# Design review of a minibinder against a Kribbella N-acetyltransferase

The target was a GCN5-related N-acetyltransferase from Kribbella. Its binding site consisted largely of loops, with neighbouring helices and strands supplying further aromatic and charged side chains.

Target sequence: MELTTVTGTDALLHADRLDELYRDVFGAPPWNEKPAELDAFAGRLEENAARPGFRLVTAVVGGTVRGFGAGWPTVAPFRRDRAYGTVFDELGADQVDRHLVGAFEVDELAVHPASQGLGIGRAVLTTLCAGEPSWLLTSHQAVDTVAFYRRVGWQELPSQVPEPRLAVFVSPRAAGQDVG

Starting binder, 73 residues: MELTEEEQLKKEFLEEAKEYGPDFVAMAEEVAKNPNHALEILEKFKEAQGGNVPEEATSVVYRFLRELFGPLP

Backbone model:
């Protein structure tokens, strides 16, 4: 398995290979994204690659891209659109300011269905985060995904509501110590 | 007056669900009311249908969750 990190718009050098992987992952069950949704990936990649601090990791197995992960630093003020408003409401301003603002957000992590169980997800995630304070959000309903993050040492931030909609995880470095 | 982003996503989800018949729509309405339990609701529906739910129909629920909760890697 060969891991490659690219920053900023250098990620676009991989665009065709990433588009192929995206279609294989999200064009297949359970997602079965429609052609228009699949076609939108390339434009989204171009837009995201322009974000300050954008980083992307590819995993190549047998000459084929079989996994990728991407993300960027979380800038102040913390955004409130989409799921981020729910993150803010469920964690509260203090936790968001202490643990998320300034940290690297893992936005996407995808592994080809035919290449599951080979440690690609862990390798991509570890390489993408590069030992920096990082965070991600997912759903509590994704029980296997939650179990994966716990197994690789990520820790869920406590919610201030009794039945939170989102699970917010921080990388192991943040979970054991104040990062002050 | 515009719908919130979540209200718009639910509207689109329920409209797409109409393609799969009234039992699926009823299940989709339950999902929209209880998105934190969407996969549990879907699985109970699949069991009630004897496993006879088109793969593309189940994908409607998964795409809704991905749009609503962000990446589900």
């Amino acid at each position: 398995m060969e891991l490659t990190t690219v920053t900023g718009t250098d990620a676009l050098l991989h665009a065709d290979r990433l588009d192929e992987l995206y279609r294989d992952v999200f064009g297949a069950p359970p997602w079965n994204e429609k052609p228009a949704e699949l076609d939108a990936f390339a434009g989204r990649l171009e837009e995201n690659a322009a974000r300050p601090g954008f980083r992307l990791v590819t995993a190549v197995v047998g000459g084929t891209v079989r996994g990728f992960g991407a993300g960027w630093p979380t800038v102040a003020p913390f955004r409130r659109d989409r799921a981020y408003g729910t993150v803010f409401d469920e964690l509260g301003a203090d936790q968001v300011d202490r643990h998320l603002v300034g940290a690297f957000e893992v936005d996407e992590l995808a592994v080809h269905p035919a290449s599951q169980g080979l440690g690609i997800g862990r390798a991509v995630l570890t390489t993408l985060c590069a030992g920096e304070p990082s965070w991600l959000l997912t759903s509590h309903q994704a029980v296997d995904t939650v179990a994966f993050y716990r197994r690789v040492g990520w820790q869920e931030l406590p919610s201030q509501v009794p039945e939170p909609r989102l699970a917010v995880f921080v990388s192991p470095r943040a979970a054991g110590q104040d990062v002050g | 007056m515009e719908l919130t982003e979540e209200e718009q996503l639910k509207k689109e989800f329920l409209e797409e669900a109409k393609e799969y018949g009234p039992d699926f729509v009823a299940m989709a309405e339950e999902v929209a009311k209880n998105p934190n339990h969407a996969l549990e609701i879907l699985e109970k529906f699949k069991e009630a249908q004897g496993g006879n739910v088109p793969e593309e129909a189940t994908s409607v629920v998964y795409r809704f969750l991905r749009e609503l909760f962000g990446p589900l890697p």

Binder helix 4 lay along the target loop from Pro29 to Lys34 and reached target Phe26 and Glu108. Helix 1 met target Arg82 and Arg165, while the binder backbone around the start of helix 3 hydrogen-bonded to target Gln141.

All structures, and whether each change helped or hurt binding, were computed and never checked by measurement. Each variant was made from the best binder so far, called the reference.

## Helix 1, the tail and the start of helix 4

Glu5Trp with Leu72His gave a far better predicted binder. Trp5 gave up a salt bridge to target Arg82 but lay against both Arg82 and Ala83. Position 72 left target Trp31 and Ser139 to rest on Arg44 and hydrogen-bond to Glu108. Either the broad indole or the polar histidine could have supplied the gain, and both were carried forward.

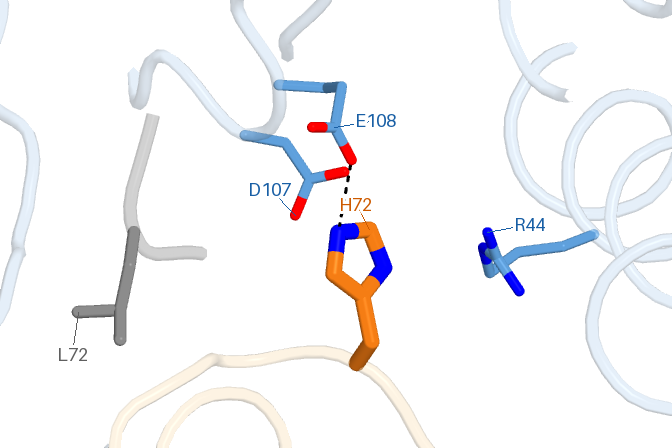
Leu72His near target Arg44, Asp107 and Glu108, with the old binder laid onto the new pose (old side chain gray, new orange, target residues blue). Only one of the repeated predictions is pictured each time, with dashes for its possible hydrogen bonds; only those that persist from model to model count as bonds in the text.

Trp5Asp with Ala38Asn made predicted binding far weaker, and the binder could not be placed reliably. A short carboxylate probably could not cover target Arg82 and Ala83 as tryptophan had, though Asn38 might also have disturbed the backbone bond to target Gln141.

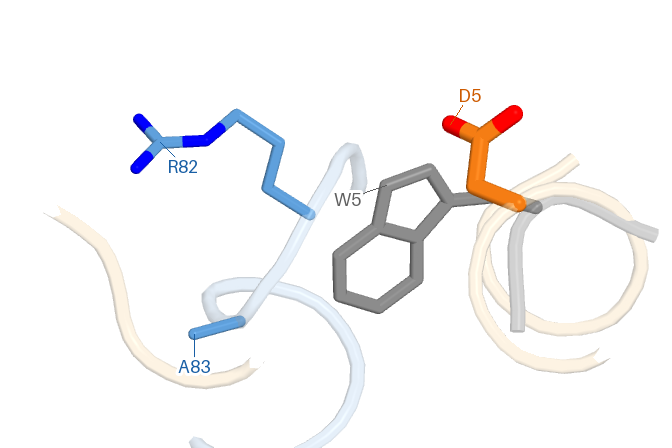
Trp5Asp, with target Arg82 and Ala83.

Glu55Met with Glu56Arg lowered predicted affinity. Met55 touched target Pro29 as glutamate had, and neither residue at 56 made a lasting target contact, so the contacts did not explain the loss.

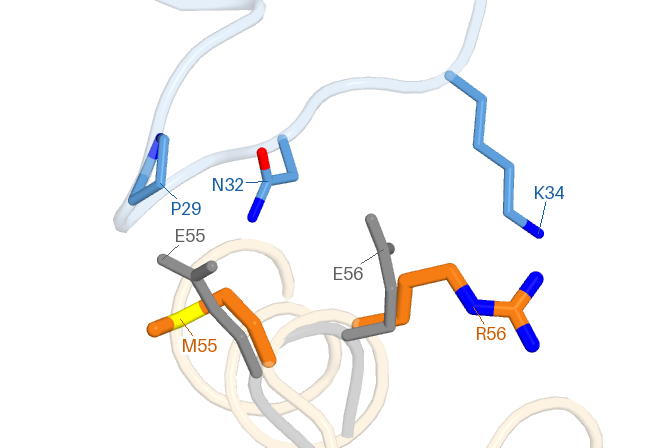
Glu55Met and Glu56Arg, with target Pro29, Asn32 and Lys34.

Glu6Arg with Pro73Ser was far inferior by the score. Arg6 hydrogen-bonded to target Thr86 but replaced a salt bridge to target Arg165 with a meeting of positive charges. Ser73 only grazed target Arg82, where proline had rested, and binder Asn36 lost its bond to the target Glu163 backbone. Repulsion and a looser tail were both plausible costs.

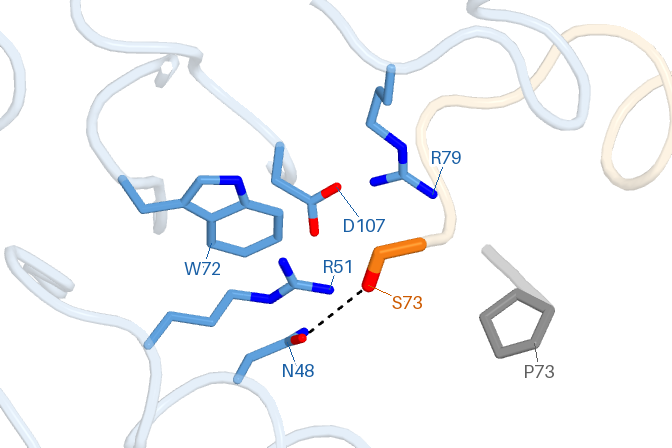
Pro73Ser near target Asn48, Arg51 and Arg79, with the old binder laid onto the new pose.

## Helix 4 and the flanking contacts

Asn36Tyr with Arg66Lys was predicted to be severely damaging. Tyr36 kept its backbone bond to target Gln141 and reached Pro164, but lost the bond to Glu163. Lys66 retained arginine's contacts with target Phe26, Trp31 and Glu33 and added a bond to Tyr22, yet neither it nor binder His72 still engaged target Glu108.

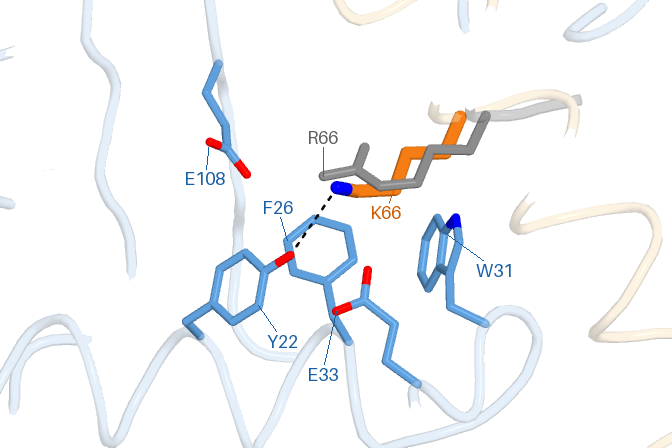
Arg66Lys among target Tyr22, Phe26, Trp31, Glu33 and Glu108.

Tyr62Trp with Arg66Ser produced a poorer predicted binder. Trp62 simply took over the contact with target Pro30. Serine was too short to replace arginine, whose long chain had lain against target Phe26 and Trp31 while its charged tip paired with Glu33 and Glu108. Binder His72 picked up target Tyr22 and Phe26, apparently without making up the difference.

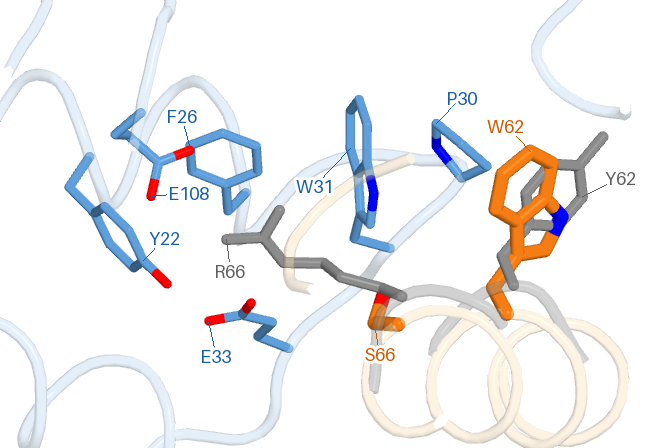
Arg66Ser and Tyr62Trp, with target Phe26, Pro30, Trp31, Glu33 and Glu108.

Arg66Lys with Pro73Tyr left predicted affinity about unchanged, and the reference stayed. Lysine again kept target Phe26, Trp31 and Glu33 while losing Glu108, and Tyr73 left target Arg82. Lysine thus seemed tolerable, which cast suspicion on Asn36Tyr in the earlier pairing, although neither edit was tested alone.

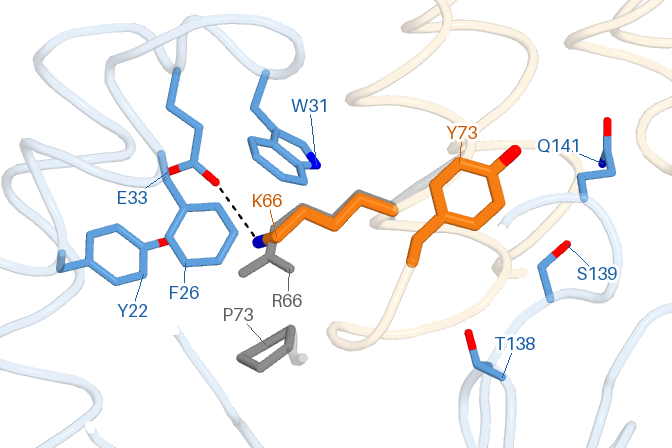
Arg66Lys and Pro73Tyr, with target Phe26, Trp31, Glu33 and Ser139.

With Glu55Asp and Leu68Tyr, predicted binding was weaker. Leu68 had made little contact, whereas Tyr68 lay against target Arg165 and hydrogen-bonded to it. However, the shorter Asp55 lost target Pro29, and binder His72 lost target Arg44 and Glu108, which may have outweighed that gain.

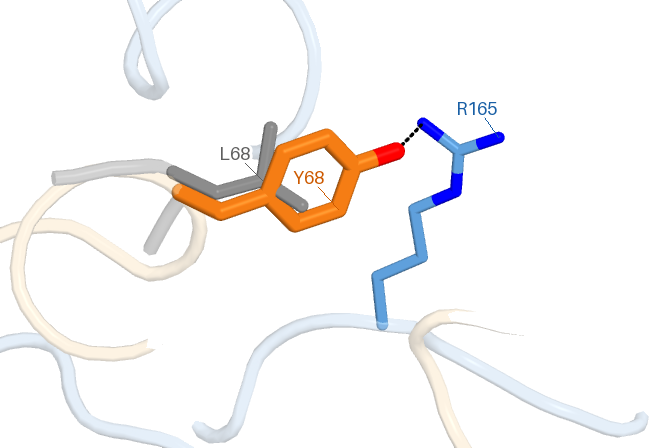
Leu68Tyr beside target Arg165.

Asn36Arg with Leu39Glu gave a far poorer predicted binder, with no dependable placement on the target. Asn36 had sat against target Arg165, where another arginine might be repelled. Leu39 had offered target Gln141 a nonpolar surface that glutamate would replace poorly.

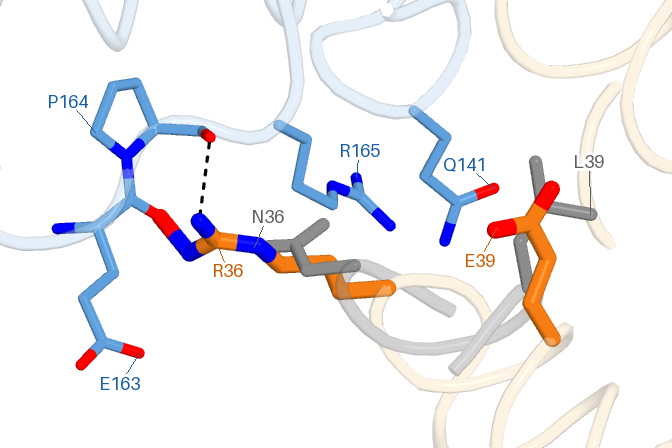
Asn36Arg and Leu39Glu, with target Gln141, Glu163, Pro164 and Arg165.

Trp5Glu with Val31Ala lowered predicted affinity sharply. Glu5 still touched target Arg82 but lost Ala83, and the binder's tail lost contacts with target Tyr84, Arg44 and Glu108. This supported a role for the indole, although trimming binder Val31, which had no stable target contact, might have loosened the fold.

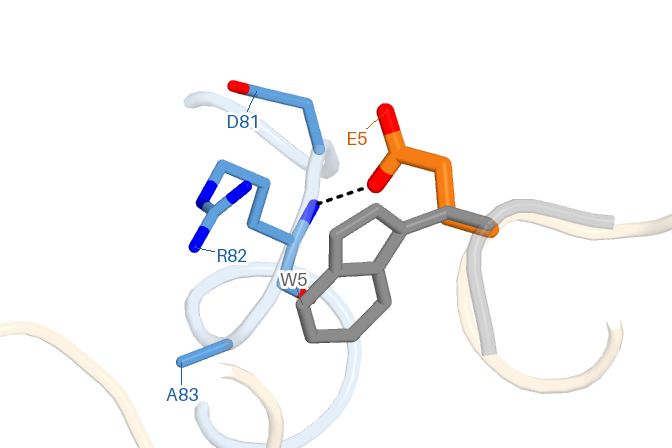
Trp5Glu beside target Asp81, Arg82 and Ala83.

Ala38Leu with Arg66Trp was inferior by the score. Leu38 preserved the backbone bond to target Gln141. Trp66 lay against target Trp31 and Glu33 but lost Phe26 and the salt bridges, suggesting that bulk could not substitute for positive charge there.

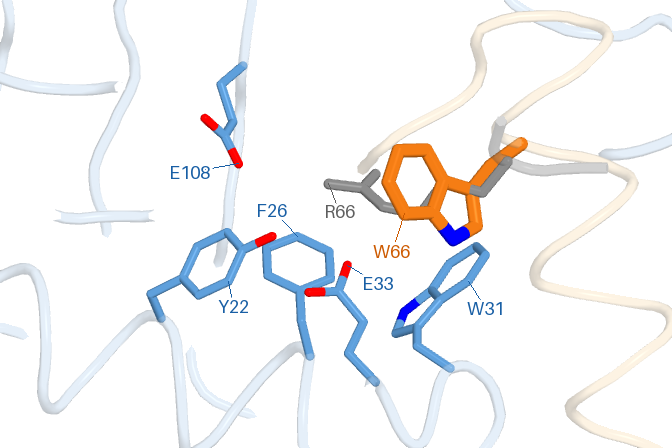
Arg66Trp among target Tyr22, Phe26, Trp31, Glu33 and Glu108.

Leu65Tyr with Arg66Val made predicted binding far weaker. Leu65 had only brushed target Gln141, while Tyr65 pressed against it and hydrogen-bonded to Ser139. Val66, however, lost nearly all of arginine's contacts, and binder Arg63 let go of target Trp31, as it had with Ser66. A short residue at 66 therefore seemed to unsettle its neighbour too.

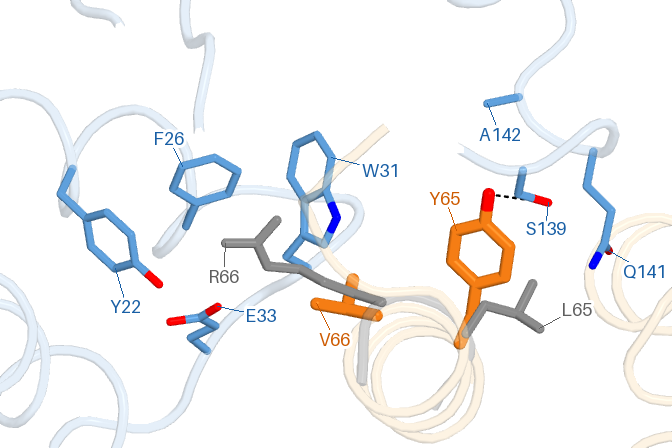
Arg66Val and Leu65Tyr, with target Phe26, Trp31, Glu33, Ser139 and Gln141.

## The end of helix 4 and the tail

Ala48Glu with Pro71Arg raised predicted affinity, and both edits entered the reference. Position 71 exchanged contacts with target Tyr84 and Asp107 for a hydrogen bond to Tyr22, despite nearing the positive Arg44. Binder Arg66 no longer sat close to that target arginine, while His72 lost its bond to target Glu108. The new bond may have helped, but an indirect effect of binder Glu48, which like alanine made no lasting contact, could not be excluded.

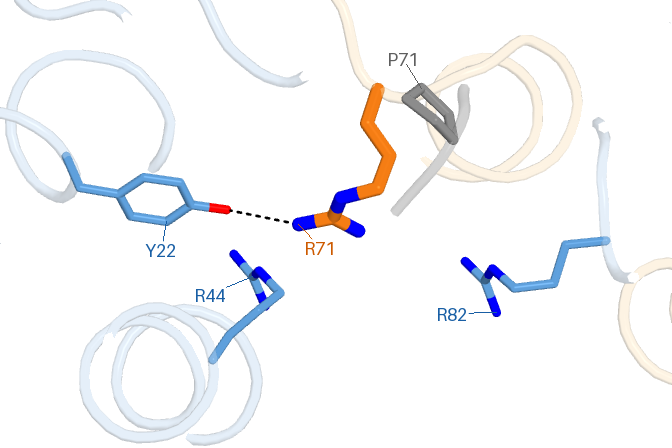
Pro71Arg near target Tyr22, Arg44 and Arg82, with the old binder laid onto the new pose.

Glu67Tyr with Phe69Asn was predicted to be advantageous and became the reference. Glu67 had formed a salt bridge with target Arg82, whereas Tyr67 lay against target Glu33 and Glu37 and hydrogen-bonded to them. A neutral donor plausibly suited this acidic patch. Asn69 kept target Leu166 but lost phenylalanine's contacts with Ser139 and Arg165, so its contribution was unclear.

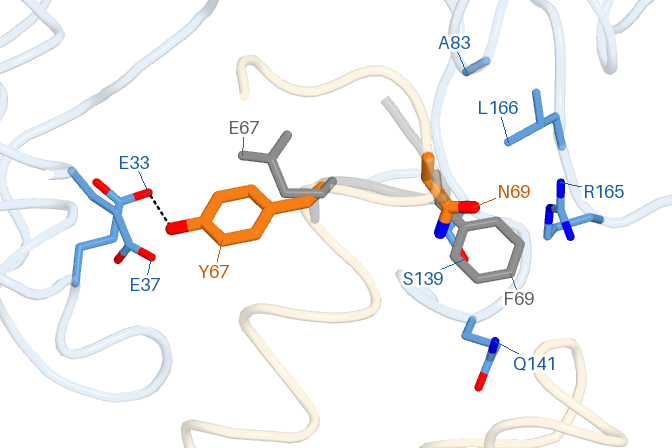
Phe69Asn and Glu67Tyr, with target Glu33, Glu37, Ser139, Arg165 and Leu166.

## The target's acidic patch and the arginines facing helix 1

Pro35Ala with Arg63His was far inferior by the score. Ala35 kept the backbone bond to target Gln141. His63 held target Trp31 but lost arginine's contacts with Asn32 and Glu33, and binder Tyr67 also lost Glu33. Histidine's shorter reach and weaker charge were the likelier cause, though removing proline could also have loosened the binder's loop.

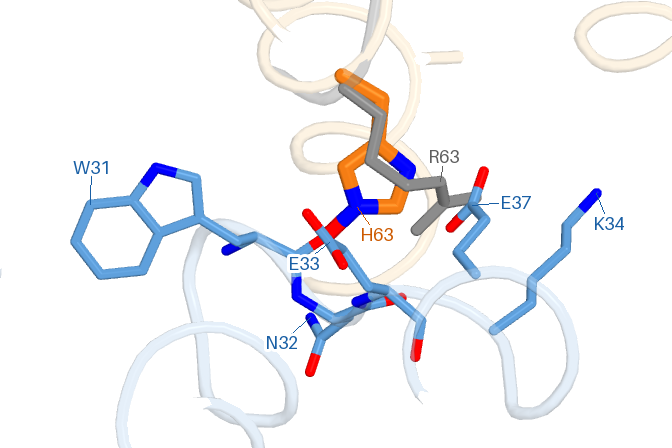
Arg63His, with target Trp31, Asn32, Glu33, Lys34 and Glu37.

For Trp5Glu with Tyr67Arg, predicted affinity was lower. Arg67 replaced tyrosine's hydrogen bonds with salt bridges to target Glu33 and Glu37. Glu5 kept contact with target Arg82 and bonded to its backbone, but brought a negative charge near Asp81. The result fitted the earlier losses on removing Trp5, and left the effect of Arg67 unresolved.

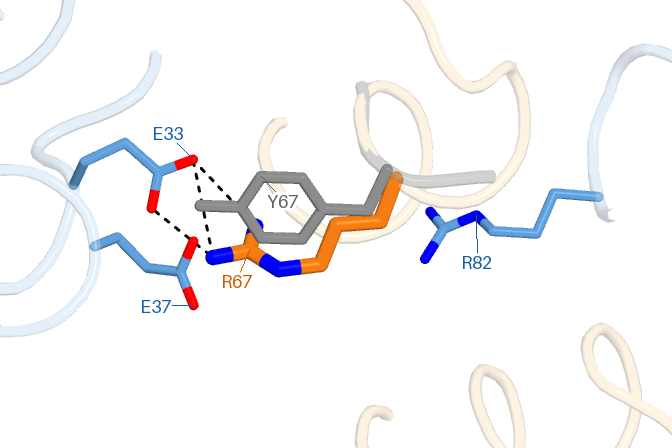
Tyr67Arg, with target Glu33, Glu37 and Arg82.

Glu6Lys with Arg63Tyr was predicted to be severely damaging, and no reliable bound arrangement emerged. Lys6 reversed the charge that had paired with target Arg165, and tyrosine probably could not reproduce arginine's bonds to the target backbone at Trp31 and Asn32.

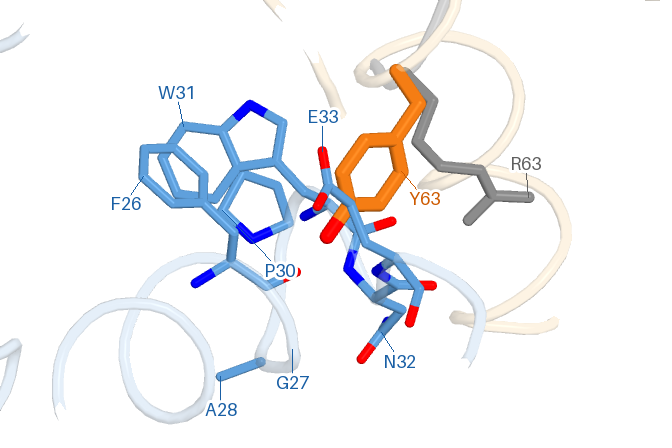
Arg63Tyr near target Pro30, Trp31, Asn32 and Glu33, with the variant laid onto the earlier design's pose.

Glu6Trp with Pro35Val was predicted to be tolerated, ranking about level with the reference, which was retained. Trp6 lay against target Arg165 in place of the salt bridge. Val35 lost the backbone bond to target Gln141, but binder Ala38 and Leu65 closed in on that residue. These new contacts may have offset the lost polar ones.

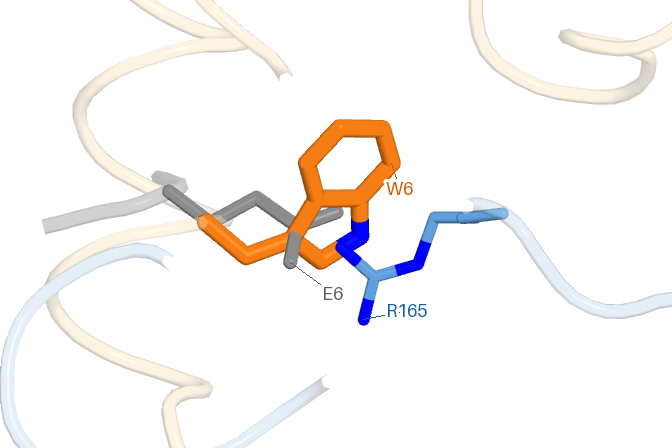
Glu6Trp beside target Arg165.

## The whole interface

The best design carried Glu5Trp, Ala48Glu, Glu67Tyr, Phe69Asn, Pro71Arg and Leu72His. It was a far better predicted binder than the start, and its interface was modelled with confidence.

Final sequence: MELTWEEQLKKEFLEEAKEYGPDFVAMAEEVAKNPNHALEILEKFKEEQGGNVPEEATSVVYRFLRYLNGRHP

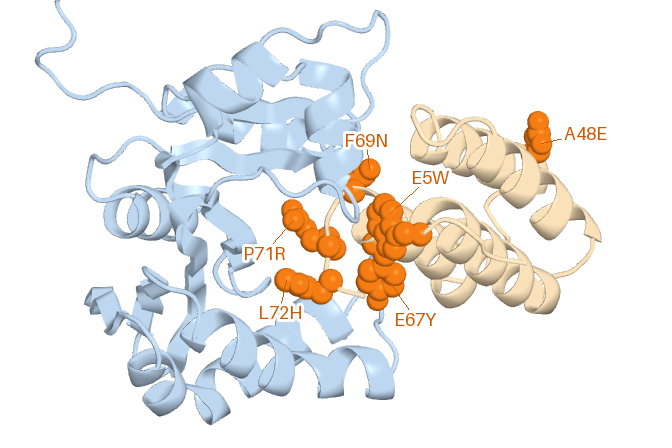
The whole final complex, with the target pale blue, the binder pale orange and side chains that differ from the start as orange spheres.

Because edits came in pairs, preferences at single positions remained inferences. On binder helix 4, the predictions favored arginine at 63 to bond to the target backbone at Trp31 and Asn32, and a long positive side chain at 66 to lie on target Phe26 and Trp31 while pairing with Glu33. They also favored Tyr67 against target Glu33 and Glu37, together with Asn69. The tail did well with His72 and Arg71, although Arg71's bond to target Tyr22 did not persist in the final model.

On the flanks, the predictions favored tryptophan at 5 against target Arg82, and keeping Asn36 and Leu39 beside target Gln141. Position 6, facing target Arg165, accepted glutamate or tryptophan. The choices they argued against were an acid at 5, a positive charge at 6, histidine or tyrosine at 63, and a short or uncharged residue at 66, with weaker evidence against replacing Glu55.